Designing a nanobody against a PTS sugar transporter subunit IIB

The starting design is a 121-residue nanobody that rests all three CDR loops and part of its framework against helices and loops of its target, PTS sugar transporter subunit IIB from Bacillales.

Target sequence: MKKIILACAAGMSTSILVSKMKKEATARSIELNIEAIPESTIKEELEAVTDSVIAILLGPQVRMRKKAVTEIAAPYGIPVDVIDTLAYGRGNGAAVLDQALKLAGENI

Starting nanobody: QWQLVESGGGLVQAGGSLRLSCTASGFSVSRVHMGWYRQTAGNEREWVAFIYIDGSIVYADSVEGRFTISRDNAKNTVYLQMNSLKPEDTAVYYCAARDVNNGLGRAITYWGQGTPVTVSS

Residues are numbered sequentially along each chain, without an antibody numbering scheme. Every structure here, like every gain, loss or tie, is computed rather than measured.

The binder's His33, Phe50, Tyr52 and Arg98 gather around the target loop from Gly77 to Pro79. Its framework residues Tyr37 and Trp47 meet the preceding helix, where its Asp61 and Glu64 form salt bridges with target Lys67. Each round mutates the template, meaning the best design so far.

Gain, loss or no change from V58S? No real change is predicted. The binder's Val58, in CDR2, lies against target Thr70, which the smaller, polar serine only grazes. That bit of packing seems to contribute little here, and the template keeps valine.

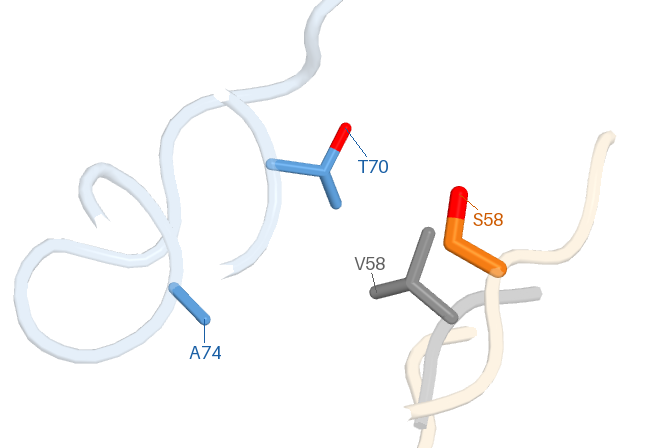
V58S beside target Thr70 and Ala74, with the old side chain gray, the new one orange and target residues blue. Only one of the repeated predictions is pictured each time, with dashes for its possible hydrogen bonds; only those that persist from model to model count as bonds in the text.

Do V100H and I108L together improve, impair or maintain binding? They are predicted to impair it severely. In the binder's CDR3, Val100 sits against target Ile54, while Ile108 skims target Pro75, Tyr76 and Gly77. The mutant cannot be placed reliably on the target and is dropped. Polar histidine may suit Ile54 poorly, or leucine's different branching may disturb CDR3, but the pair does not tell us which.

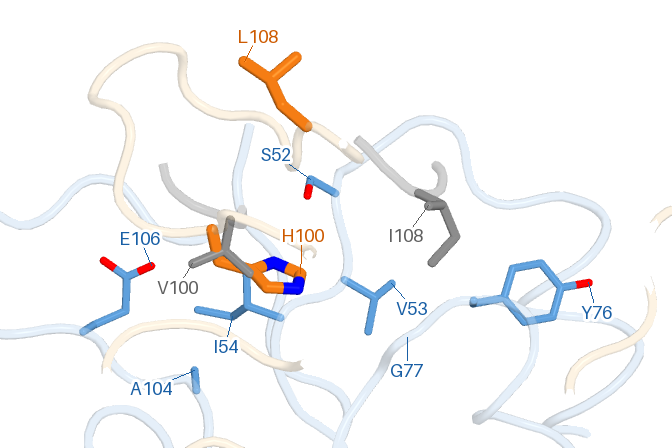
V100H and I108L near target Ile54, Tyr76, Gly77 and Ala104.

Might R98N with R106F make this a weaker binder? Yes, a much weaker one in the prediction. The binder's Arg98, in CDR3, hydrogen bonds to target Ser52 and the backbone of Val53 and Tyr76, and leans on Gly77. Its Arg106 only brushes target Ser52. No dependable arrangement emerges for the mutant, so both arginines stay. Asparagine may be too short to reach those partners, though either mutation could be responsible.

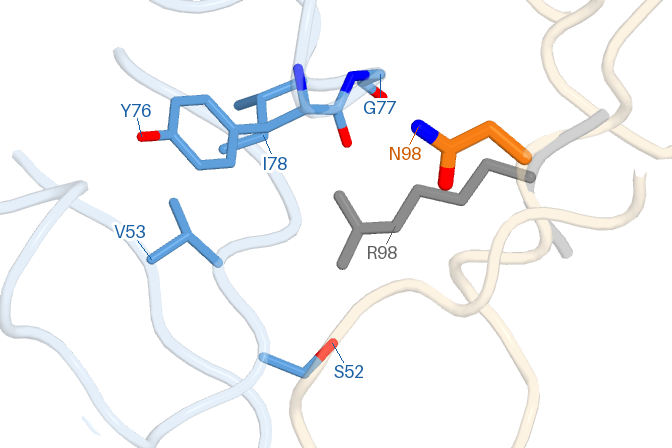
R98N overlaid on the template's pose, near target Ser52, Val53, Tyr76 and Gly77.

How would I108S change the binder's engagement with the target? It sharply weakens modelled engagement and is set aside. The binder's Ile108 has only glancing contact with target Pro75 through Gly77, yet with serine the docking becomes uncertain. Such light contact does not explain the loss; perhaps the hydrophobic side chain helps hold CDR3 in shape.

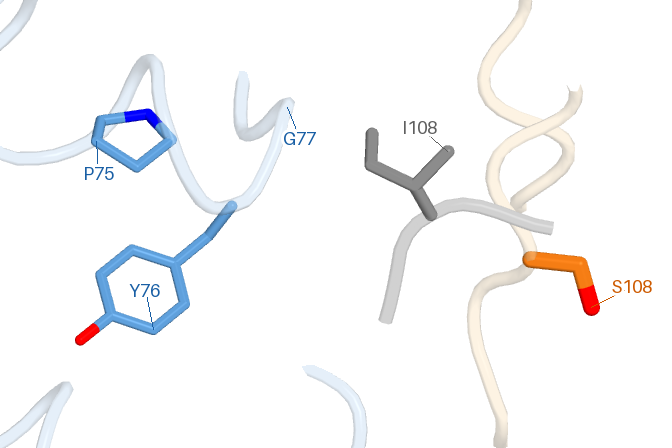
I108S next to target Pro75, Tyr76 and Gly77.

Does I53D render the binder less effective? Yes, far less effective, as computed. The binder's Ile53, in CDR2, rests on target Gly105, whereas the aspartate variant finds no convincing position. Glycine offers mostly backbone, so a carboxylate there may lose its surrounding water with no positive charge to compensate. Isoleucine stays.

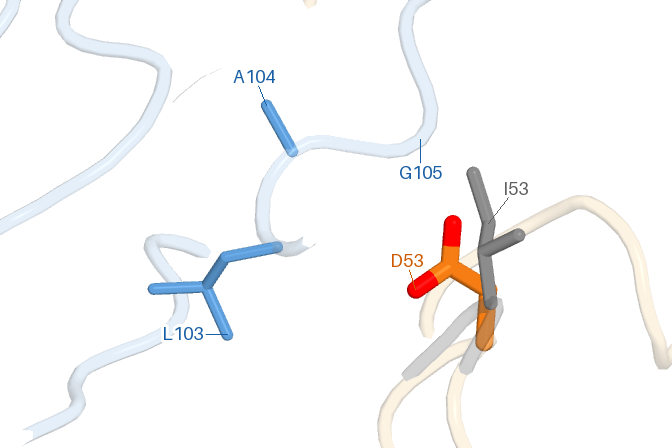
I53D beside target Leu103, Ala104 and Gly105.

If Y52L and R106K were made, would you call the result a stronger or weaker binder? Much weaker, the prediction says. The binder's Tyr52, in CDR2, covers target Ile78 and Pro79, and its Arg106 lies at the fringe by target Ser52. Leucine keeps some hydrophobic bulk and lysine keeps the charge, but the mutant's placement is unreliable. Neither is adopted, and their effects cannot be separated from this round alone.

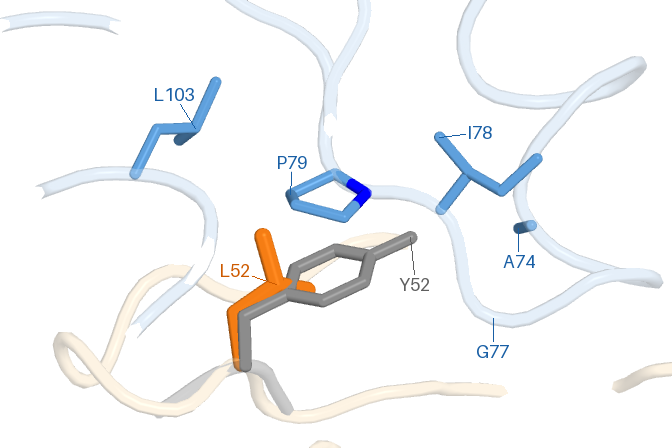
Y52L overlaid on the template's pose, near target Ile78, Pro79 and Leu103.

Gain, loss or no change from N101L with G105P? A large predicted loss. In CDR3, the binder's Asn101 hydrogen bonds to target Lys2, while its Gly105 has no lasting contact with the target. The mutant yields no trustworthy complex and is discarded. Leucine's side chain cannot hydrogen bond, and proline restricts a backbone that glycine leaves flexible, so either could do the damage.

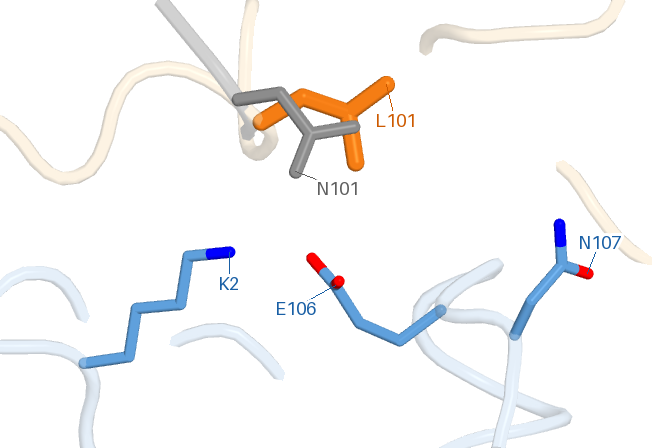
N101L near target Lys2, Glu106 and Asn107.

Would you estimate that Y52L alone improves, impairs or maintains binding? It is expected to impair it greatly. With leucine replacing the binder's Tyr52 over target Ile78 and Pro79, the nanobody again lacks a well-defined position, so this mutation is harmful even without R106K. Hydrophobic character alone apparently does not satisfy the site. The template is unchanged.

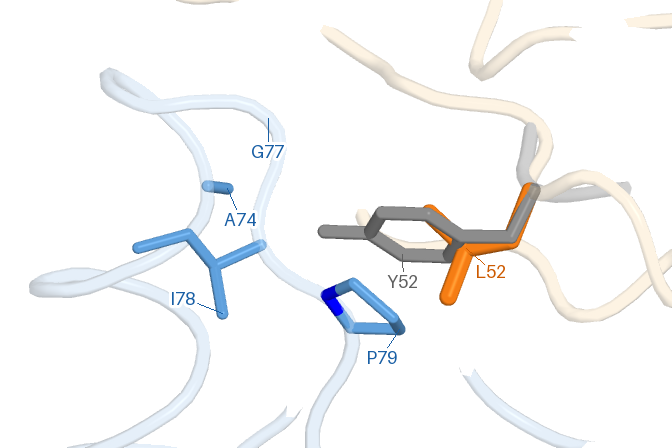
Y52L overlaid on the template's pose, with target Ala74, Gly77, Ile78 and Pro79.

Can you tell whether V100I makes this a weaker binder? Not weaker; it is predicted to be stronger, in fact. Where the binder's Val100 meets target Ile54, isoleucine keeps that contact and also reaches target Ala104 and Glu106. The extra carbon probably fills spare room while preserving valine's branched shape. Although binder Arg98 loses its hydrogen bond to the backbone of target Tyr76, V100I enters the template.

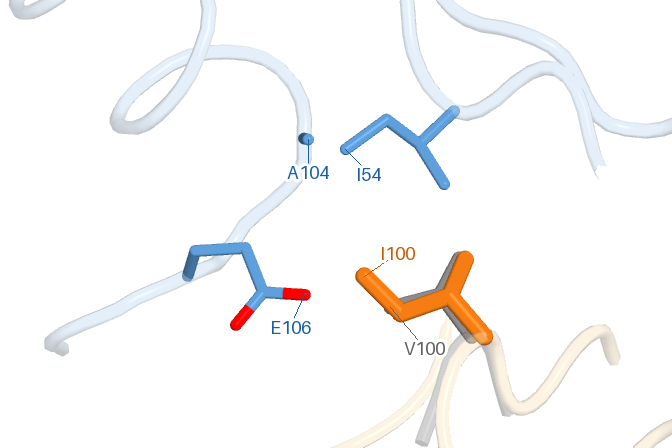
V100I among target Ile54, Ala104 and Glu106.

How would R98V change engagement with the target? It greatly weakens computed engagement. In this template, binder Arg98 hydrogen bonds to target Ser52 and the Val53 backbone while lying against Gly77. With valine, no credible docking is found, and the mutation is dropped. A short, nonpolar side chain likely lacks the reach and hydrogen bonding that this position uses.

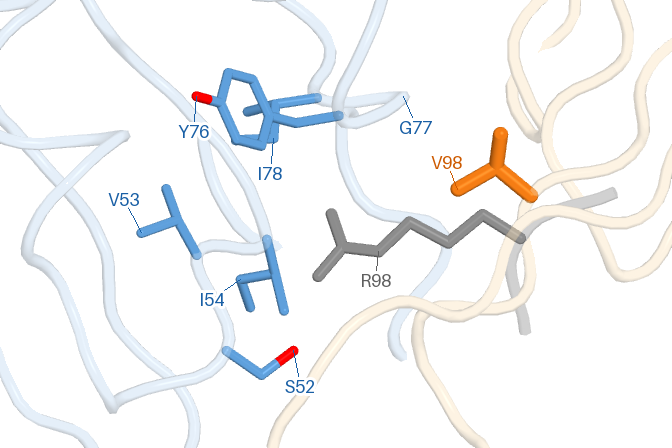
R98V near target Ser52, Val53, Tyr76 and Gly77.

Do I100H and N101D render the binder less effective? Yes, far less so by prediction, and neither is kept. They replace the binder's hydrophobic contact with target Ile54, Ala104 and Glu106, and the amide that bonds to target Lys2. Aspartate might seem a good partner for lysine, but the modelled complex is too uncertain to show one. Histidine at 100 has now appeared in two losing pairs, which makes it suspect without isolating it.

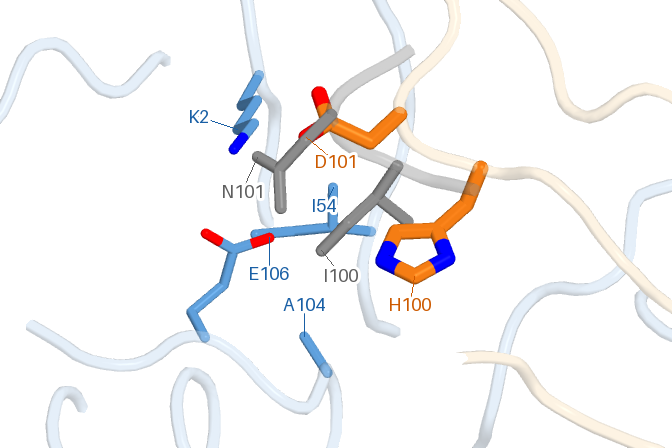
I100H and N101D with target Lys2, Ile54, Ala104 and Glu106.

If R98W were made, would you call the result stronger or weaker? Stronger, as modelled, and it becomes the template. Binder residue 98 trades its hydrogen bonds with target Ser52 and Val53 for one to the backbone of target Ala74, still resting on Gly77. A flat ring bearing a hydrogen bond donor plausibly suits this exposed backbone.

The whole binder also shifts. Its Trp47 leaves target Ala74 and gains Lys67, its Phe50 moves from target Gly77 to Thr70, and its Tyr52 exchanges target Ile78 for Leu103. Some of the gain may come from this repositioning.

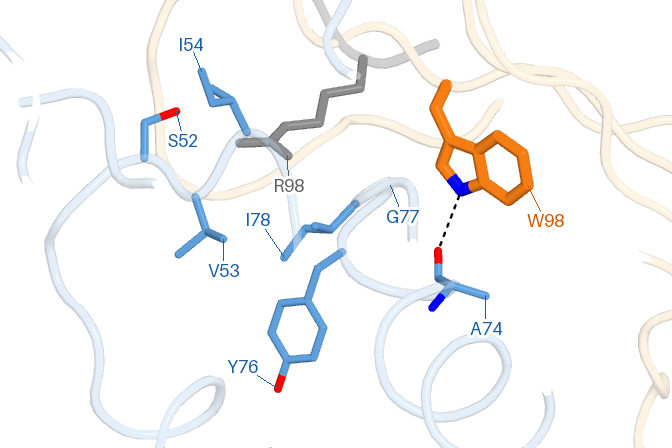
R98W with target Ser52, Val53, Ala74 and Gly77.

Gain, loss or no change from Y52F? A large computed loss, so it is not kept. The binder's Tyr52 now lies on target Pro79 and Leu103, and removing just its hydroxyl leaves the docking unresolved. Together with the leucine result, this suggests that a polar group matters here, although no hydrogen bond from that hydroxyl to the target is seen to explain it.

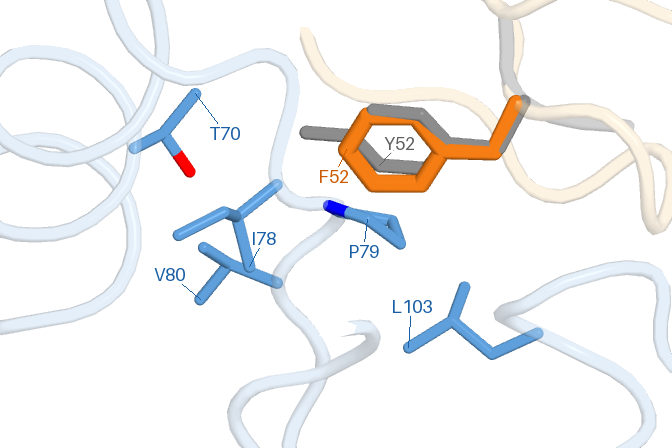
Y52F overlaid on the template's pose, near target Pro79, Val80 and Leu103.

Do Y52S and W98Y together improve, impair or maintain binding? They are predicted to improve it greatly, and both join the template. The binder's new Ser52 only grazes target Pro79 and Leu103, which tyrosine had covered. Its Tyr98 keeps the hydrogen bond to the target's Ala74 backbone and the contact with Gly77, and now also presses against Ala74. Binder Phe50 gains target Gly77 and Pro79, while binder Trp47 returns to Ala74 and gives up Lys67.

One reading is that smaller side chains, with a hydroxyl retained at 52, let the binder's aromatic rings settle more closely on the target. Neither mutation is tested alone, so the credit belongs to the pair.

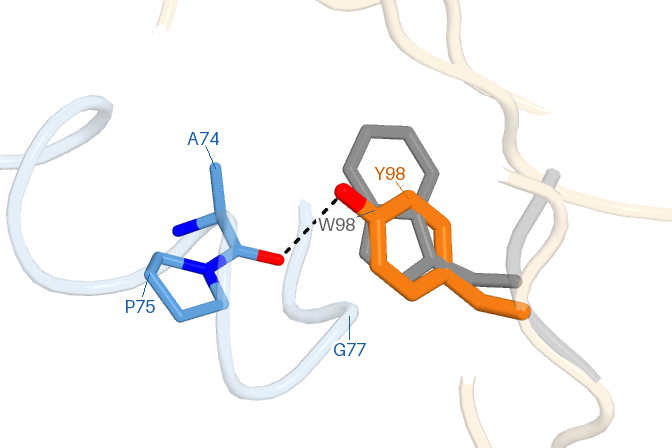
W98Y beside target Ala74, Pro75 and Gly77.

Might H33Y with D54W make this a weaker binder? Yes, it is expected to be far weaker. The binder's His33, in CDR1, fits against target Pro79 and Ala104, and its Asp54, in CDR2, against target Lys102 and Leu103. Both replacements are bulkier, and tryptophan also removes a negative charge near a lysine. Either effect could explain why the mutant has no clear seat on the target. The template stands.

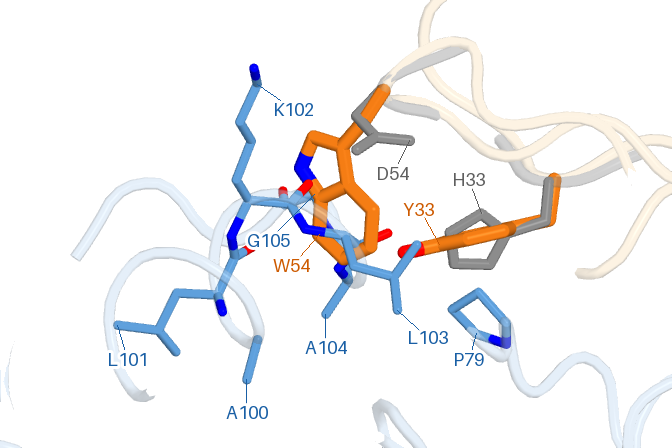
D54W and H33Y overlaid on the template's pose, near target Pro79, Lys102, Leu103 and Ala104.

How would H33K change engagement with the target? It weakens predicted engagement drastically. The binder's histidine ring touches target Pro79 and Ala104, but with lysine the complex is poorly defined. A flexible, charged chain is probably a poor substitute for a compact ring between these nonpolar residues. Histidine stays.

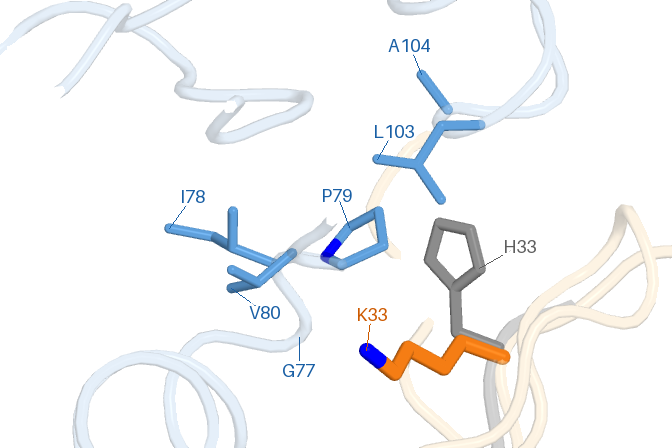
H33K overlaid on the template's pose, near target Pro79, Leu103 and Ala104.

Does R106L render the binder less effective? Yes, much less effective in the computation. The binder's Arg106 only skims target Val49 and Ser52, and leucine makes no persistent contact at all. That small difference does not account for so large a loss. Arginine may matter through its charge or its influence on CDR3, and it is retained.

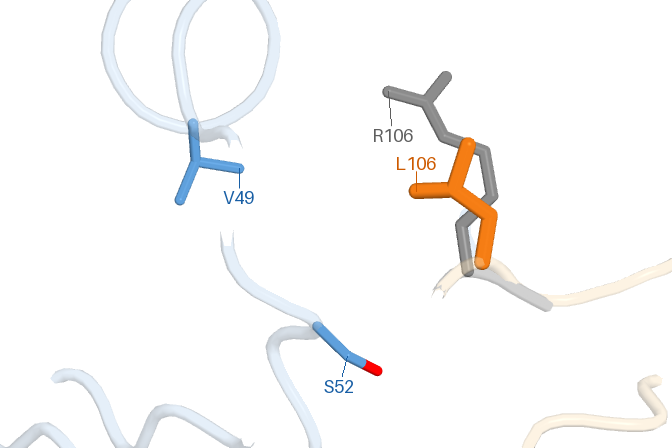
R106L near target Val49 and Ser52.

If I53L and R106W were made, would you call the result stronger or weaker? Far weaker, by prediction, so neither is adopted. Binder Leu53 rests on target Gly105 as isoleucine does, and binder Trp106 still brushes target Ser52, though no longer Val49. These similar contacts leave the drop unexplained. The R106L result points toward the loss of arginine, but I53L may contribute too.

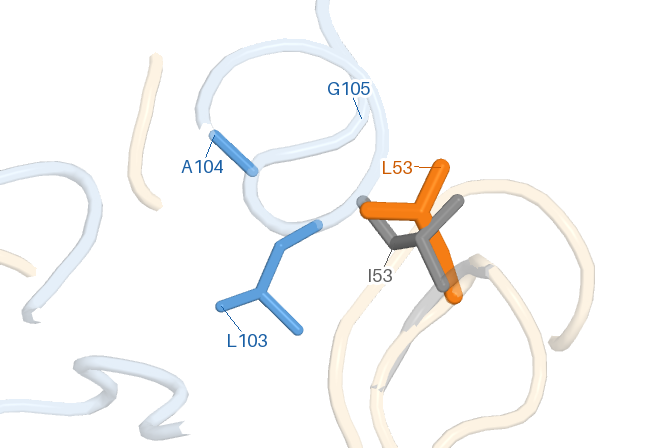
I53L beside target Leu103, Ala104 and Gly105.

The best design overall carries Y52S, R98Y and V100I relative to the start. It is predicted to bind far better, with a confidently modelled interface.

Final nanobody: QWQLVESGGGLVQAGGSLRLSCTASGFSVSRVHMGWYRQTAGNEREWVAFISIDGSIVYADSVEGRFTISRDNAKNTVYLQMNSLKPEDTAVYYCAAYDINNGLGRAITYWGQGTPVTVSS

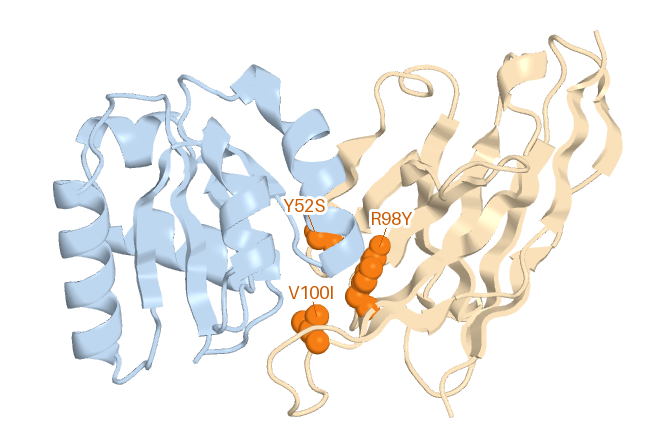
The whole final complex, with the target pale blue, the binder pale orange and the side chains that differ from the start as orange spheres.

For this target, the predictions favor an aromatic face spread over the stretch from Thr70 to Pro79. The binder's Trp47 and Phe50 supply much of it. Its position 98 does best with a ring that can lie on target Gly77 and hydrogen bond to the Ala74 backbone, and the best combination tried is Tyr98 with a small, polar Ser52.

Around that center, the favored binder has compact His33 against target Pro79 and Ala104, hydrophobic Ile53 on target Gly105, and Asp54 by target Lys102 and Leu103. Its acidic Asp61 and Glu64, never varied, pair with target Lys67. Its Val58 touches target Lys67 and Thr70, though serine is tolerated there in the starting design, and the backbone of its own Gly105 hydrogen bonds to target Ser52. Isoleucine is preferred to valine at binder position 100 when tested, although it is not among the final model's main contacts.

The predictions disfavor giving the binder a purely hydrophobic leucine or phenylalanine at 52, a short valine at 98, lysine at 33 or aspartate at 53. They also favor keeping its Arg106 and Ile108, where single mutations are very costly even though these residues hardly meet the target.